Engineer: Which surface of the target does this binder cover? The target is an HMA domain-containing protein from Undibacterium, and the binder is a 94-residue minibinder.

Analyst: It covers a mixed surface: strands with exposed nonpolar and polar side chains, the start of the chain, and a neighbouring helix that carries charge. Everything said here about structure or binding comes from computation, not from measurement.

Engineer: These are the sequences we start from.
Target: MQTETLKLDAAGHSNYTLAIESLLKQTSGVRDVLVVEPKQECSILFDETTVTLQQLQTILSHAGYASQKAKPKHGQNGVCCGSCGG
Starting binder: SAMRFMLYIAIVGGRIRVRILGADEDDKPLIRWLRRQAPRVVRALRTAPRATYREIFRDSRGRPYAALIRATRYSPNEFVARIRLRPLAASANQ

Backbone model:
């Protein structure tokens, strides 16, 4: 089992929690999904031997929700030890 | 409005490991309370693959919330809990 959190590009969308949770929970290998709309985050518990994160991101993209893997830290935007960015 | 969280709980080397999803990591009292739920979830699921039960969370100001925990055991060592916190109503003095 693996957990991953995706940042959603859902700006301008509202009330998408049920749609995304239902869509992903229908997918074989997905155990549970939690959407936090104020953070635009989608956390997924899934069986990595059955489905990949890329496949889940593709499913989201097909439904109109672009997504990026959320990073444990602030993503090295302009403050980092070895790289810089916004 | 209701706050929603998910706990992924794994027993690794006889120790409970918890990943908390949906919570602001800066809300330390909430994070500590959520972590304390993991051994309770494991205990509640000893004899059944699913359990639902209630708890009270009190924030740093002492304000009470009704917590509803819905938990599932997927394997001897893997558990998931969904936790919904709802402020207790003012008419019930929270």
């Amino acid at each position: 089992m693996q957990t991953e959190t995706l940042k959603l590009d859902a700006a301008g969308h509202s009330n998408y929690t049920l749609a995304i949770e239902s869509l992903l929970k229908q997918t074989s290998g997905v155990r549970d999904v939690l959407v936090v709309e104020p953070k635009q985050e989608c956390s997924i518990l899934f069986d990595e031997t059955t489905v990949t994160l890329q496949q889940l991101q593709t499913i989201l993209s097909h439904a109109g929700y672009a997504s990026q893997k959320a990073k444990p830290k602030h993503g090295q935007n302009g403050v980092c030890c070895g790289s810089c960015g916004g | 409005s209701a706050m929603r969280f998910m706990l992924y709980i794994a027993i690794v080397g006889g120790r409970i490991r918890v990943r908390i999803l949906g919570a602001d990591e800066d809300d330390k009292p909430l994070i500590r309370w959520l972590r304390r739920q993991a051994p309770r979830v494991v205990r509640a699921l000893r004899t059944a693959p699913r359990a639902t039960y209630r708890e009270i969370f009190r924030d740093s100001r002492g304000r009470p919330y009704a917590a509803l925990i819905r938990a599932t055991r997927y394997s001897p060592n893997e558990f998931v809990a969904r936790i919904r916190l709802r402020p207790l109503a003012a008419s019930a003095n929270q």
Which binder residues meet that surface?

Analyst: Mostly residues on the binder's strands. Binder Arg4 forms a salt bridge with target Glu21 and rests on Leu34. Met6 lies on Asp32 and Leu34, Tyr8 on Met1, Thr3 and Leu45, and Leu21 on Thr3 and Ser43. Arg19 hydrogen-bonds to Thr3, and Tyr74 covers Arg31. Arg82 pairs with Glu21 and Asp32, though target Lys25, also positive, is close by.

Engineer: Trial 1 is Leu21Thr/Ala23Gln. Leu21, on strand 2, covers target Thr3 and Ser43; Ala23, in a loop, just grazes Lys39. Would this variant bind the target less well than the best design so far, which is still the start?

Analyst: Yes, much less well, by prediction. The model finds no dependable pose, so there are no new contacts to read. One plausible factor is that threonine offers less nonpolar surface than leucine, but the two replacements are not separated. The start stays the best design.

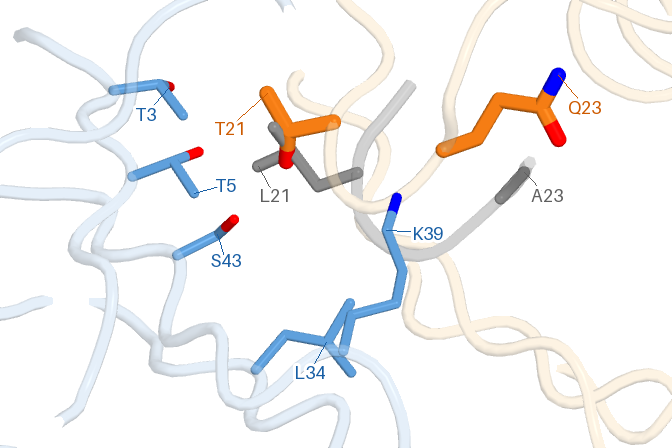
Leu21Thr/Ala23Gln, with the old side chains in gray, the new ones in orange, and target residues Thr3, Thr5, Leu34, Lys39 and Ser43 in blue. Here and below, any dashes link polar atoms that lie close in one sampled model; the text goes by what most predictions agree on, which may be fewer bonds.

Engineer: Trial 2 is Asp24Asn/Val80Ser. Asp24, in a loop, has a marginal contact with target Lys39. Val80, on strand 5, has marginal ones with Asp32 and Leu45. Does the variant retain, exceed or fall short of the binding of the best design so far?

Analyst: It is predicted to exceed it, so both replacements are carried forward. Asn24 and Ser80 keep the same slight contacts. The gains appear at neighbours: Met6 also reaches Ser43, Tyr74 reaches Met1, and Glu78 hydrogen-bonds to the backbone of Met1. Why these two replacements would bring that about is not clear from the contacts.

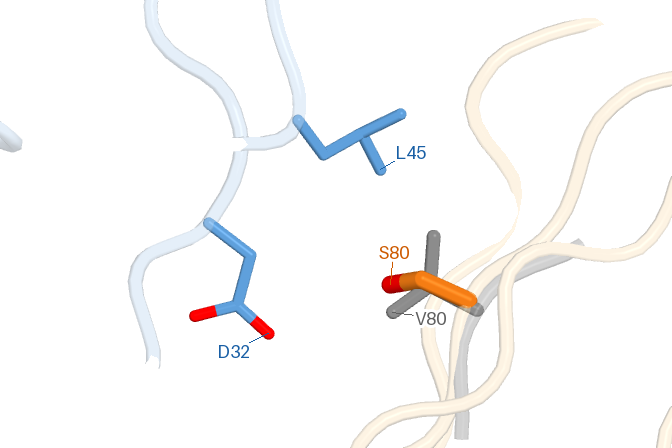
Val80Ser, shown with target residues Asp32 and Leu45.

Engineer: Trial 3 is Ala2Val/Tyr8Ala. Ala2, in a loop, has no steady contact with the target. Tyr8, on strand 1, lies over target Met1, Thr3 and Leu45. Does this pair impair binding?

Analyst: No, predicted binding improves, and both replacements are kept. Val2 still has no steady contact, and Ala8 only skims the three residues that Tyr8 covered. Tyr74 loses Met1, while Glu78 gains a salt bridge with target Arg31. A small residue at 8 may let its neighbours settle better, but that is an inference, and the credit belongs to the pair.

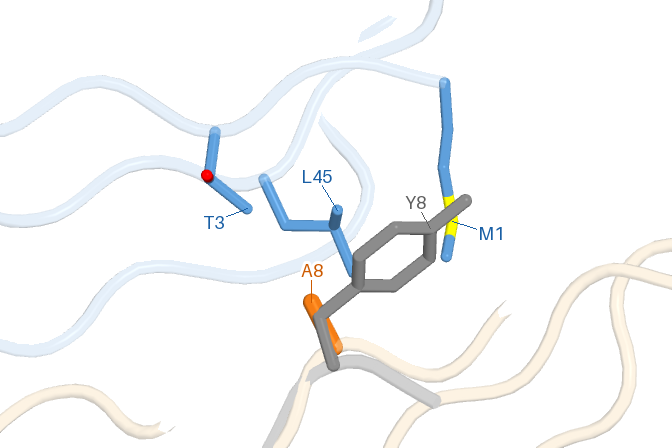
Tyr8Ala, shown with target residues Met1, Thr3 and Leu45.

Engineer: Trial 4 is Arg4Phe/Arg19Gln. Arg4, on strand 1, pairs with target Glu21, rests on Leu34 and hydrogen-bonds to the backbone of Val35. Arg19, on strand 2, hydrogen-bonds to Thr3. Does the variant retain less affinity for the target than the best design so far?

Analyst: Yes, far less is expected, and the best design is unchanged. No reliable pose emerges, so the new contacts are unknown. Phenylalanine has no charge to offer Glu21, which is a likely part of the loss, though Arg19Gln could also contribute.

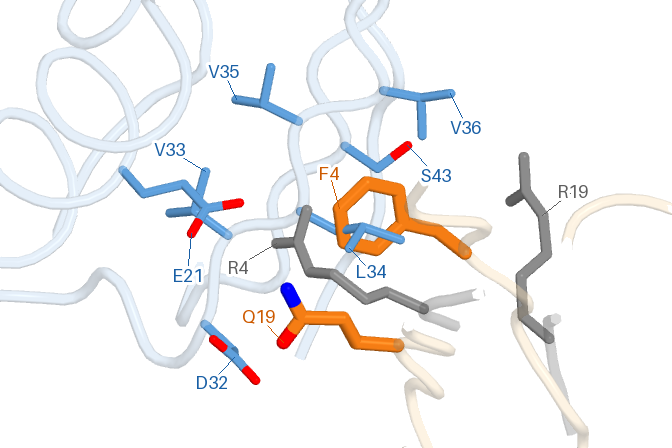
Arg4Phe/Arg19Gln laid onto the earlier design's pose, with target residues Glu21, Asp32, Val33, Leu34, Val35, Val36 and Ser43.

Engineer: Trial 5 is Ile9Glu/Glu78Met. Ile9, on strand 1, brushes target Met1. Glu78, on strand 5, rests on Met1, hydrogen-bonds to its backbone and forms a salt bridge with Arg31. Would this variant bind less well than the best design so far?

Analyst: Yes, the model expects much weaker binding, and the best design stands. Met78 still rests on Met1 but has no charge for Arg31, and Glu9 has no steady contact. Tyr74 picks up Met1 and Leu45, yet Arg4 loses its hydrogen bond to the Val35 backbone and Leu21 its contact with Thr3. Losing the negative charge beside Arg31 probably matters, though the pair was tested together.

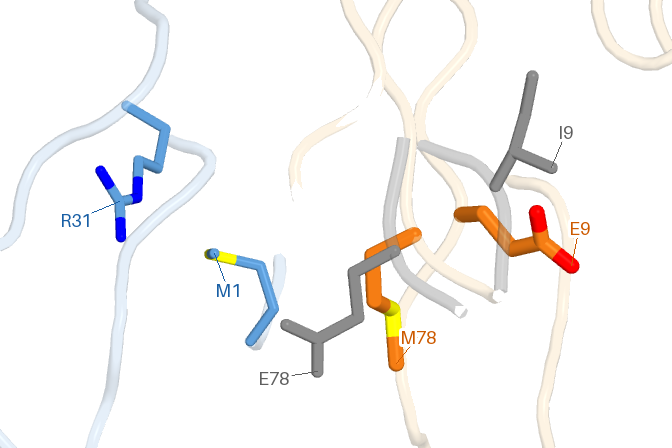
Glu78Met and Ile9Glu, shown with target residues Met1 and Arg31.

Engineer: Trial 6 is Arg19Glu/Leu21Phe, both on strand 2. Arg19 hydrogen-bonds to target Thr3, and Leu21 covers Thr3 and Ser43. Does the variant retain, exceed or fall short of the binding of the best design so far?

Analyst: It exceeds it in the predictions, and both replacements are carried forward. Glu19 keeps the hydrogen bond to Thr3 and now rests on it too. Phe21 covers the same two residues as leucine did. The pose shifts, and Met6 trades Leu45 for Val33. The larger aromatic ring at 21 may give broader cover, but Arg19Glu could share the credit.

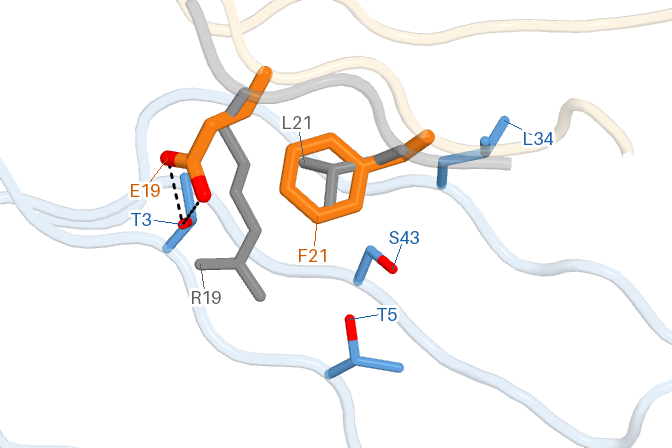
Leu21Phe and Arg19Glu, shown with target residues Thr3, Thr5, Leu34 and Ser43.

Engineer: Trial 7 is Glu55Asp/Arg86Thr. Glu55, on strand 3, and Arg86, on strand 5, have no steady contact with the target. Does the pair impair binding?

Analyst: No, predicted binding is left about intact, and the best design is not replaced. The pose moves somewhat, but neither new residue gains a steady contact. Positions this far from the target plausibly have little direct say.

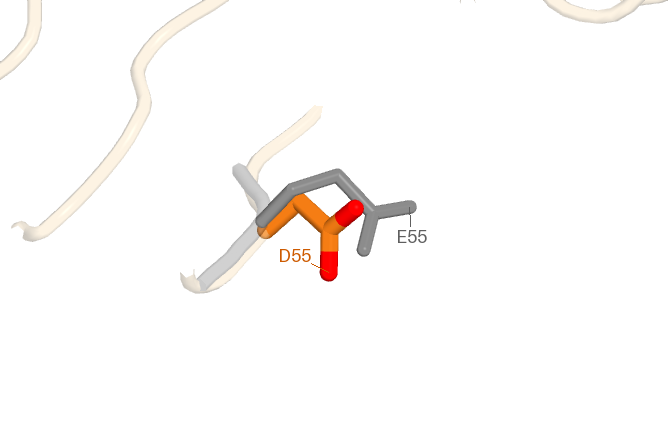
Glu55Asp, with no target residue close enough to be drawn.

Engineer: Trial 8 is Arg4Glu/Tyr74Ile. Arg4 still pairs with target Glu21, rests on Leu34 and bonds to the Val35 backbone. Tyr74, on strand 4, covers Arg31 and hydrogen-bonds to its backbone. Does the variant retain less affinity than the best design so far?

Analyst: Yes, far less, according to the model, so the best design stays. Glu4 just grazes Leu34, and Ile74 leaves Arg31 for Met1. The pose shifts, and Glu78 loses its salt bridge with Arg31. A negative residue at 4 would face a target glutamate, a likely penalty, while Ile74 cannot make tyrosine's side-chain hydrogen bond. The trial cannot apportion the loss.

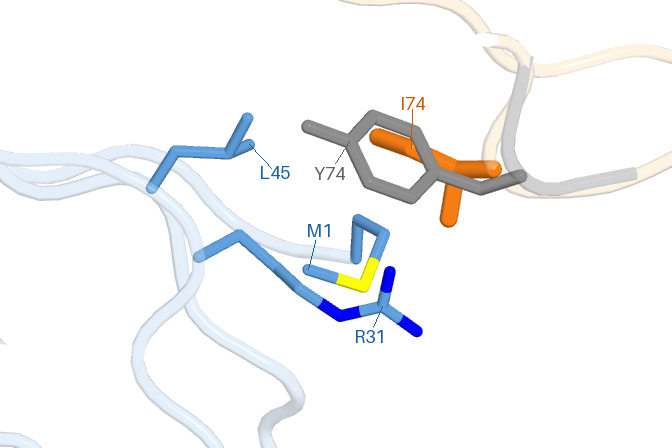
Tyr74Ile, with the old binder laid onto the new pose and target residues Met1, Arg31 and Leu45.

Engineer: Trial 9 is Arg4Val/Glu78Arg. Arg4 has the contacts just described; Glu78 rests on target Met1, bonds to its backbone and pairs with Arg31. Would this variant bind less well than the best design so far?

Analyst: Yes, much less well, by prediction, and nothing is carried forward. Val4 keeps Leu34 but loses Glu21 and the Val35 backbone. Arg78 keeps only its contact with Met1. Both replacements remove a salt bridge, and Arg78 puts a positive charge where Arg31 had a negative partner, so either could be costly.

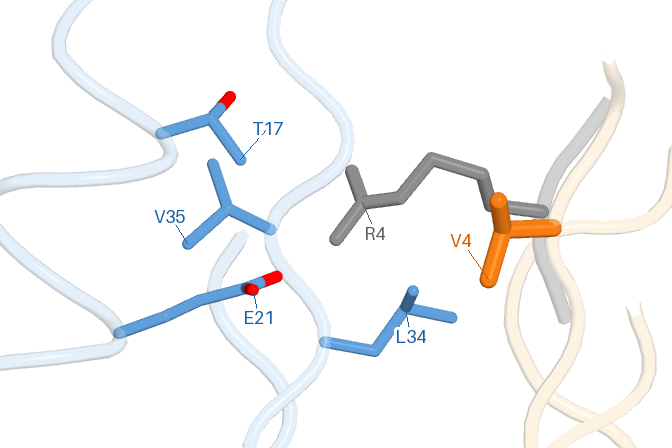
Arg4Val, shown with target residues Thr17, Glu21, Leu34 and Val35.

Engineer: Trial 10 is Glu19His/Arg82His. Glu19 hydrogen-bonds to target Thr3 and rests on it. Arg82, on strand 5, pairs with Glu21 and Asp32, bonds to the Val33 backbone and sits near the like-charged Lys25. Does the variant retain, exceed or fall short of the binding of the best design so far?

Analyst: It roughly retains it, the predictions say, so the best design stands. His19 has no steady contact. His82 hydrogen-bonds to Asp32 and the Val33 backbone and rests on Leu34, while Ser80 adds a hydrogen bond to Asp32. Those polar contacts may make up for the lost salt bridges.

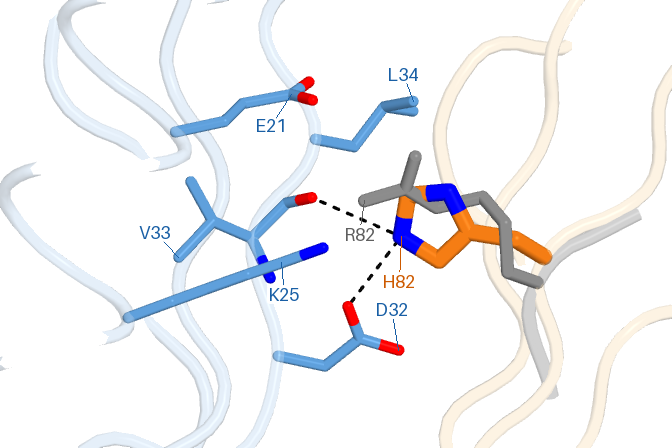
Arg82His, shown with target residues Glu21, Lys25, Asp32, Val33 and Leu34.

Engineer: Trial 11 is Glu19Pro/Ala81Pro. Glu19 touches target Thr3 as before; Ala81, on strand 5, has no steady contact. Does this pair impair binding?

Analyst: Yes, severe impairment is predicted, and the best design remains. The model gives no trustworthy pose. Proline lacks the backbone hydrogen that strands use for pairing, so damage to the binder's own fold is a reasonable suspicion, at either position or both.

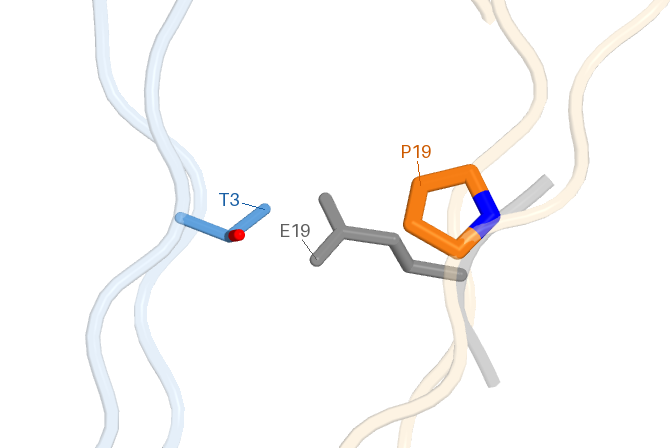
Glu19Pro laid onto the earlier design's pose, with target residue Thr3.

Engineer: Trial 12 is Ala10Arg/Arg82Lys. Ala10, on strand 1, brushes target Met1, and Arg82 has its pairings with Glu21 and Asp32 and its bond to the Val33 backbone. Does the variant retain less affinity than the best design so far?

Analyst: No, it is predicted to hold about the same, which leaves the best design in place. Arg10 now rests on Met1 and bonds to its backbone. Lys82 keeps both salt bridges and the Val33 bond, still near Lys25. Keeping the positive charge at 82 likely explains the small effect there; the added contacts at 10 bring no visible gain.

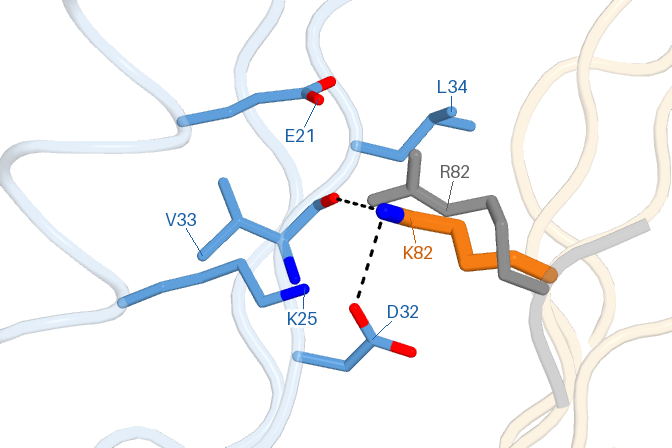
Arg82Lys, shown with target residues Glu21, Lys25, Asp32, Val33 and Leu34.

Engineer: Trial 13 is Met6Phe/Tyr74Pro. Met6, on strand 1, lies across target Asp32, Val33, Leu34 and Ser43. Tyr74 covers Arg31 and bonds to its backbone. Would this variant bind less well than the best design so far?

Analyst: Yes, far less well in the model's estimate, and the best design is kept. No pose can be relied on. Proline cannot supply tyrosine's ring or hydroxyl and may disturb the strand, but the bulkier, stiffer Phe6 could also be at fault.

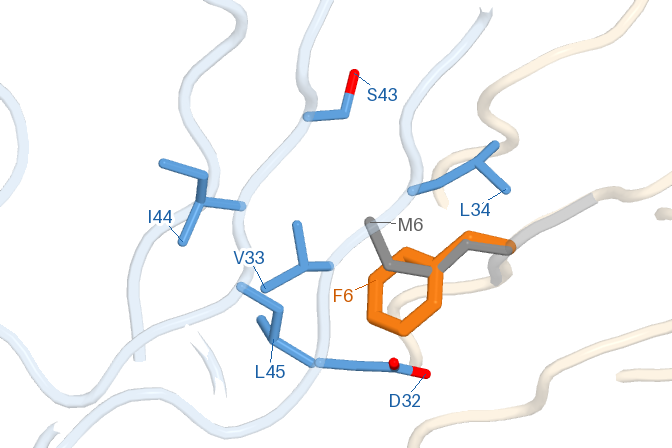
Met6Phe laid onto the earlier design's pose, with target residues Asp32, Val33, Leu34, Ser43, Ile44 and Leu45.

Engineer: Trial 14 is Ile9Val/Ala23Glu. Ile9 brushes target Met1, and Ala23 has no steady contact. Does the variant retain, exceed or fall short of the binding of the best design so far?

Analyst: It is expected to retain it, about evenly, so there is no new best. Val9 still brushes Met1. Glu23 rests on Val36 and Pro38, the Gly22 backbone hydrogen-bonds to Lys39, and binder Glu25 pairs with Lys39. The contacts do not explain why these additions fail to help.

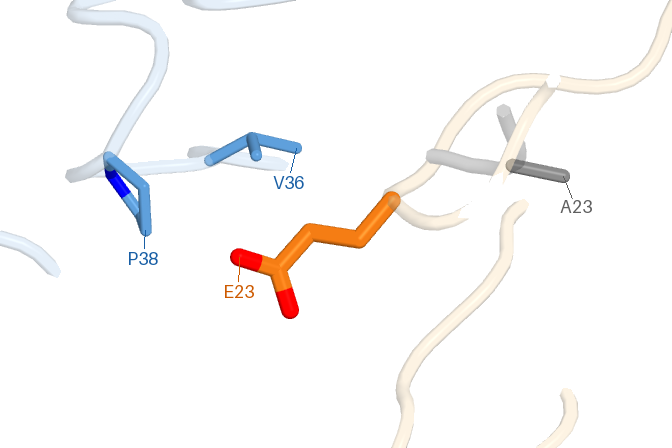
Ala23Glu, shown with target residues Val36 and Pro38.

Engineer: Trial 15 is Ile9Ala/Glu78Pro. Ile9 again brushes target Met1; Glu78 holds Met1, its backbone and Arg31. Does this pair impair binding?

Analyst: Yes, badly, by prediction, and the best design is unchanged. Pro78 still rests on Met1 but loses the backbone bond and the salt bridge, and Ala9 has no steady contact. Tyr74 turns to Met1 and gives up its bond to the Arg31 backbone. The missing negative charge at 78 is again a likely factor, not an isolated one.

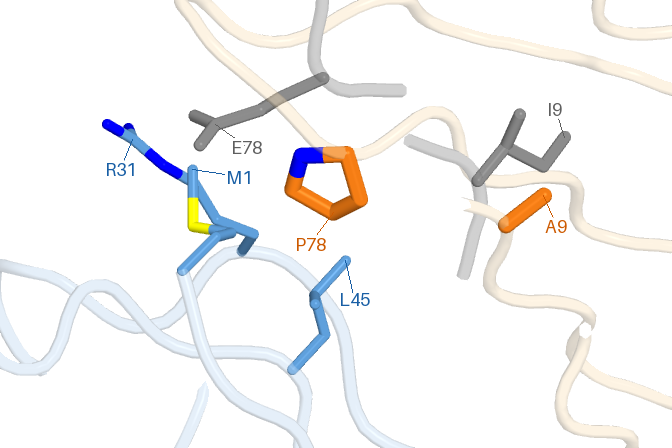
Glu78Pro and Ile9Ala, shown with target residues Met1, Arg31 and Leu45.

Engineer: Trial 16 is Phe5Val/Ala8Ile, both on strand 1. Phe5 just touches target Leu34, and Ala8 now rests on Leu45. Does the variant retain less affinity than the best design so far?

Analyst: Yes, it is predicted to retain less, a plain loss, and neither replacement is kept. Val5 and Ile8 touch the same residues as before, and Tyr74 gains Leu45, but the pose shifts and Glu19 loses its hydrogen bond to Thr3. Extra bulk at 8 may be unwelcome, though Phe5Val could contribute.

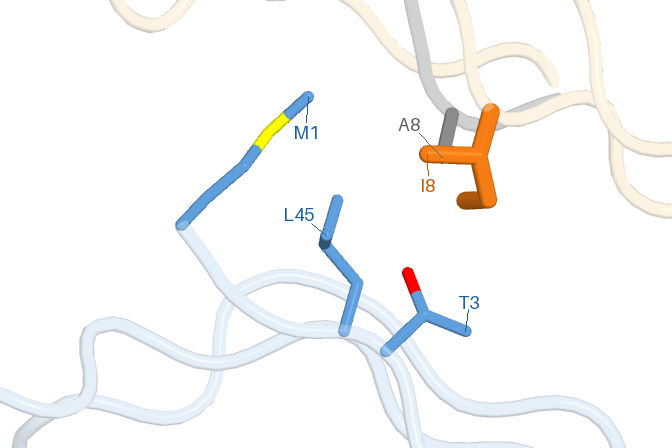
Ala8Ile, shown with target residues Met1, Thr3 and Leu45.

Engineer: Trial 17 is Ile56Arg/Arg82Ser. Ile56, on strand 3, has no steady contact, while Arg82 pairs with target Glu21 and Asp32 and bonds to the Val33 backbone. Would this variant bind less well than the best design so far?

Analyst: No, about as well, the model suggests, so the best design stays. Arg56 remains without a steady contact. Ser82 keeps a hydrogen bond to Asp32, and Ser80 adds another. That remaining polar link may be enough here, especially as Arg82 also sat near Lys25.

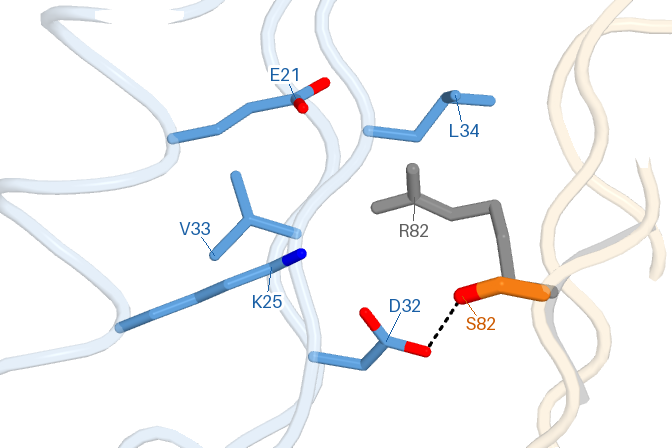
Arg82Ser, shown with target residues Glu21, Lys25, Asp32, Val33 and Leu34.

Engineer: Which design ends up best?

Analyst: The one from trial 6, which carries Ala2Val, Tyr8Ala, Arg19Glu, Leu21Phe, Asp24Asn and Val80Ser. It is predicted to bind far better than the start, with a confidently modelled interface.
Final binder: SVMRFMLAIAIVGGRIRVEIFGANEDDKPLIRWLRRQAPRVVRALRTAPRATYREIFRDSRGRPYAALIRATRYSPNEFSARIRLRPLAASANQ

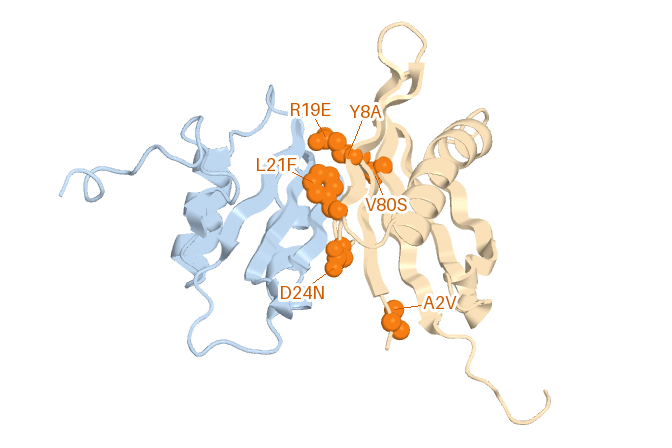
The whole final complex, with the target in pale blue, the binder in pale orange, and the side chains that differ from the start as orange spheres.

Engineer: So what does this target want from a binder?

Analyst: The predictions favor opposite charges at two places. Binder position 4 wants arginine, facing target Glu21 and resting on Leu34; phenylalanine, glutamate and valine all sit in variants that fare far worse. Position 78 wants glutamate, facing Arg31 and holding Met1; methionine, arginine and proline share that fate. Each was tested alongside another replacement, so the pattern is stronger than any single trial.

Between those charges, the surface favors nonpolar cover. Phenylalanine at 21 suits Thr3 and Ser43, with leucine second and threonine doubtful. Methionine at 6 spans Asp32 to Leu34 and Ser43, and tyrosine at 74 covers Arg31; their substitutes appear only in failing pairs. Position 8 seems to prefer alanine to tyrosine or isoleucine.

Position 82 is forgiving: arginine, lysine, histidine and serine come out about level, all keeping a polar link to Asp32. Position 19 accepts glutamate or histidine. What to avoid is proline in the strands, loss of charge at 4 or 78, and added bulk at 8. Extra contacts at the edge, as at 10 and 23, are no promise of tighter predicted binding.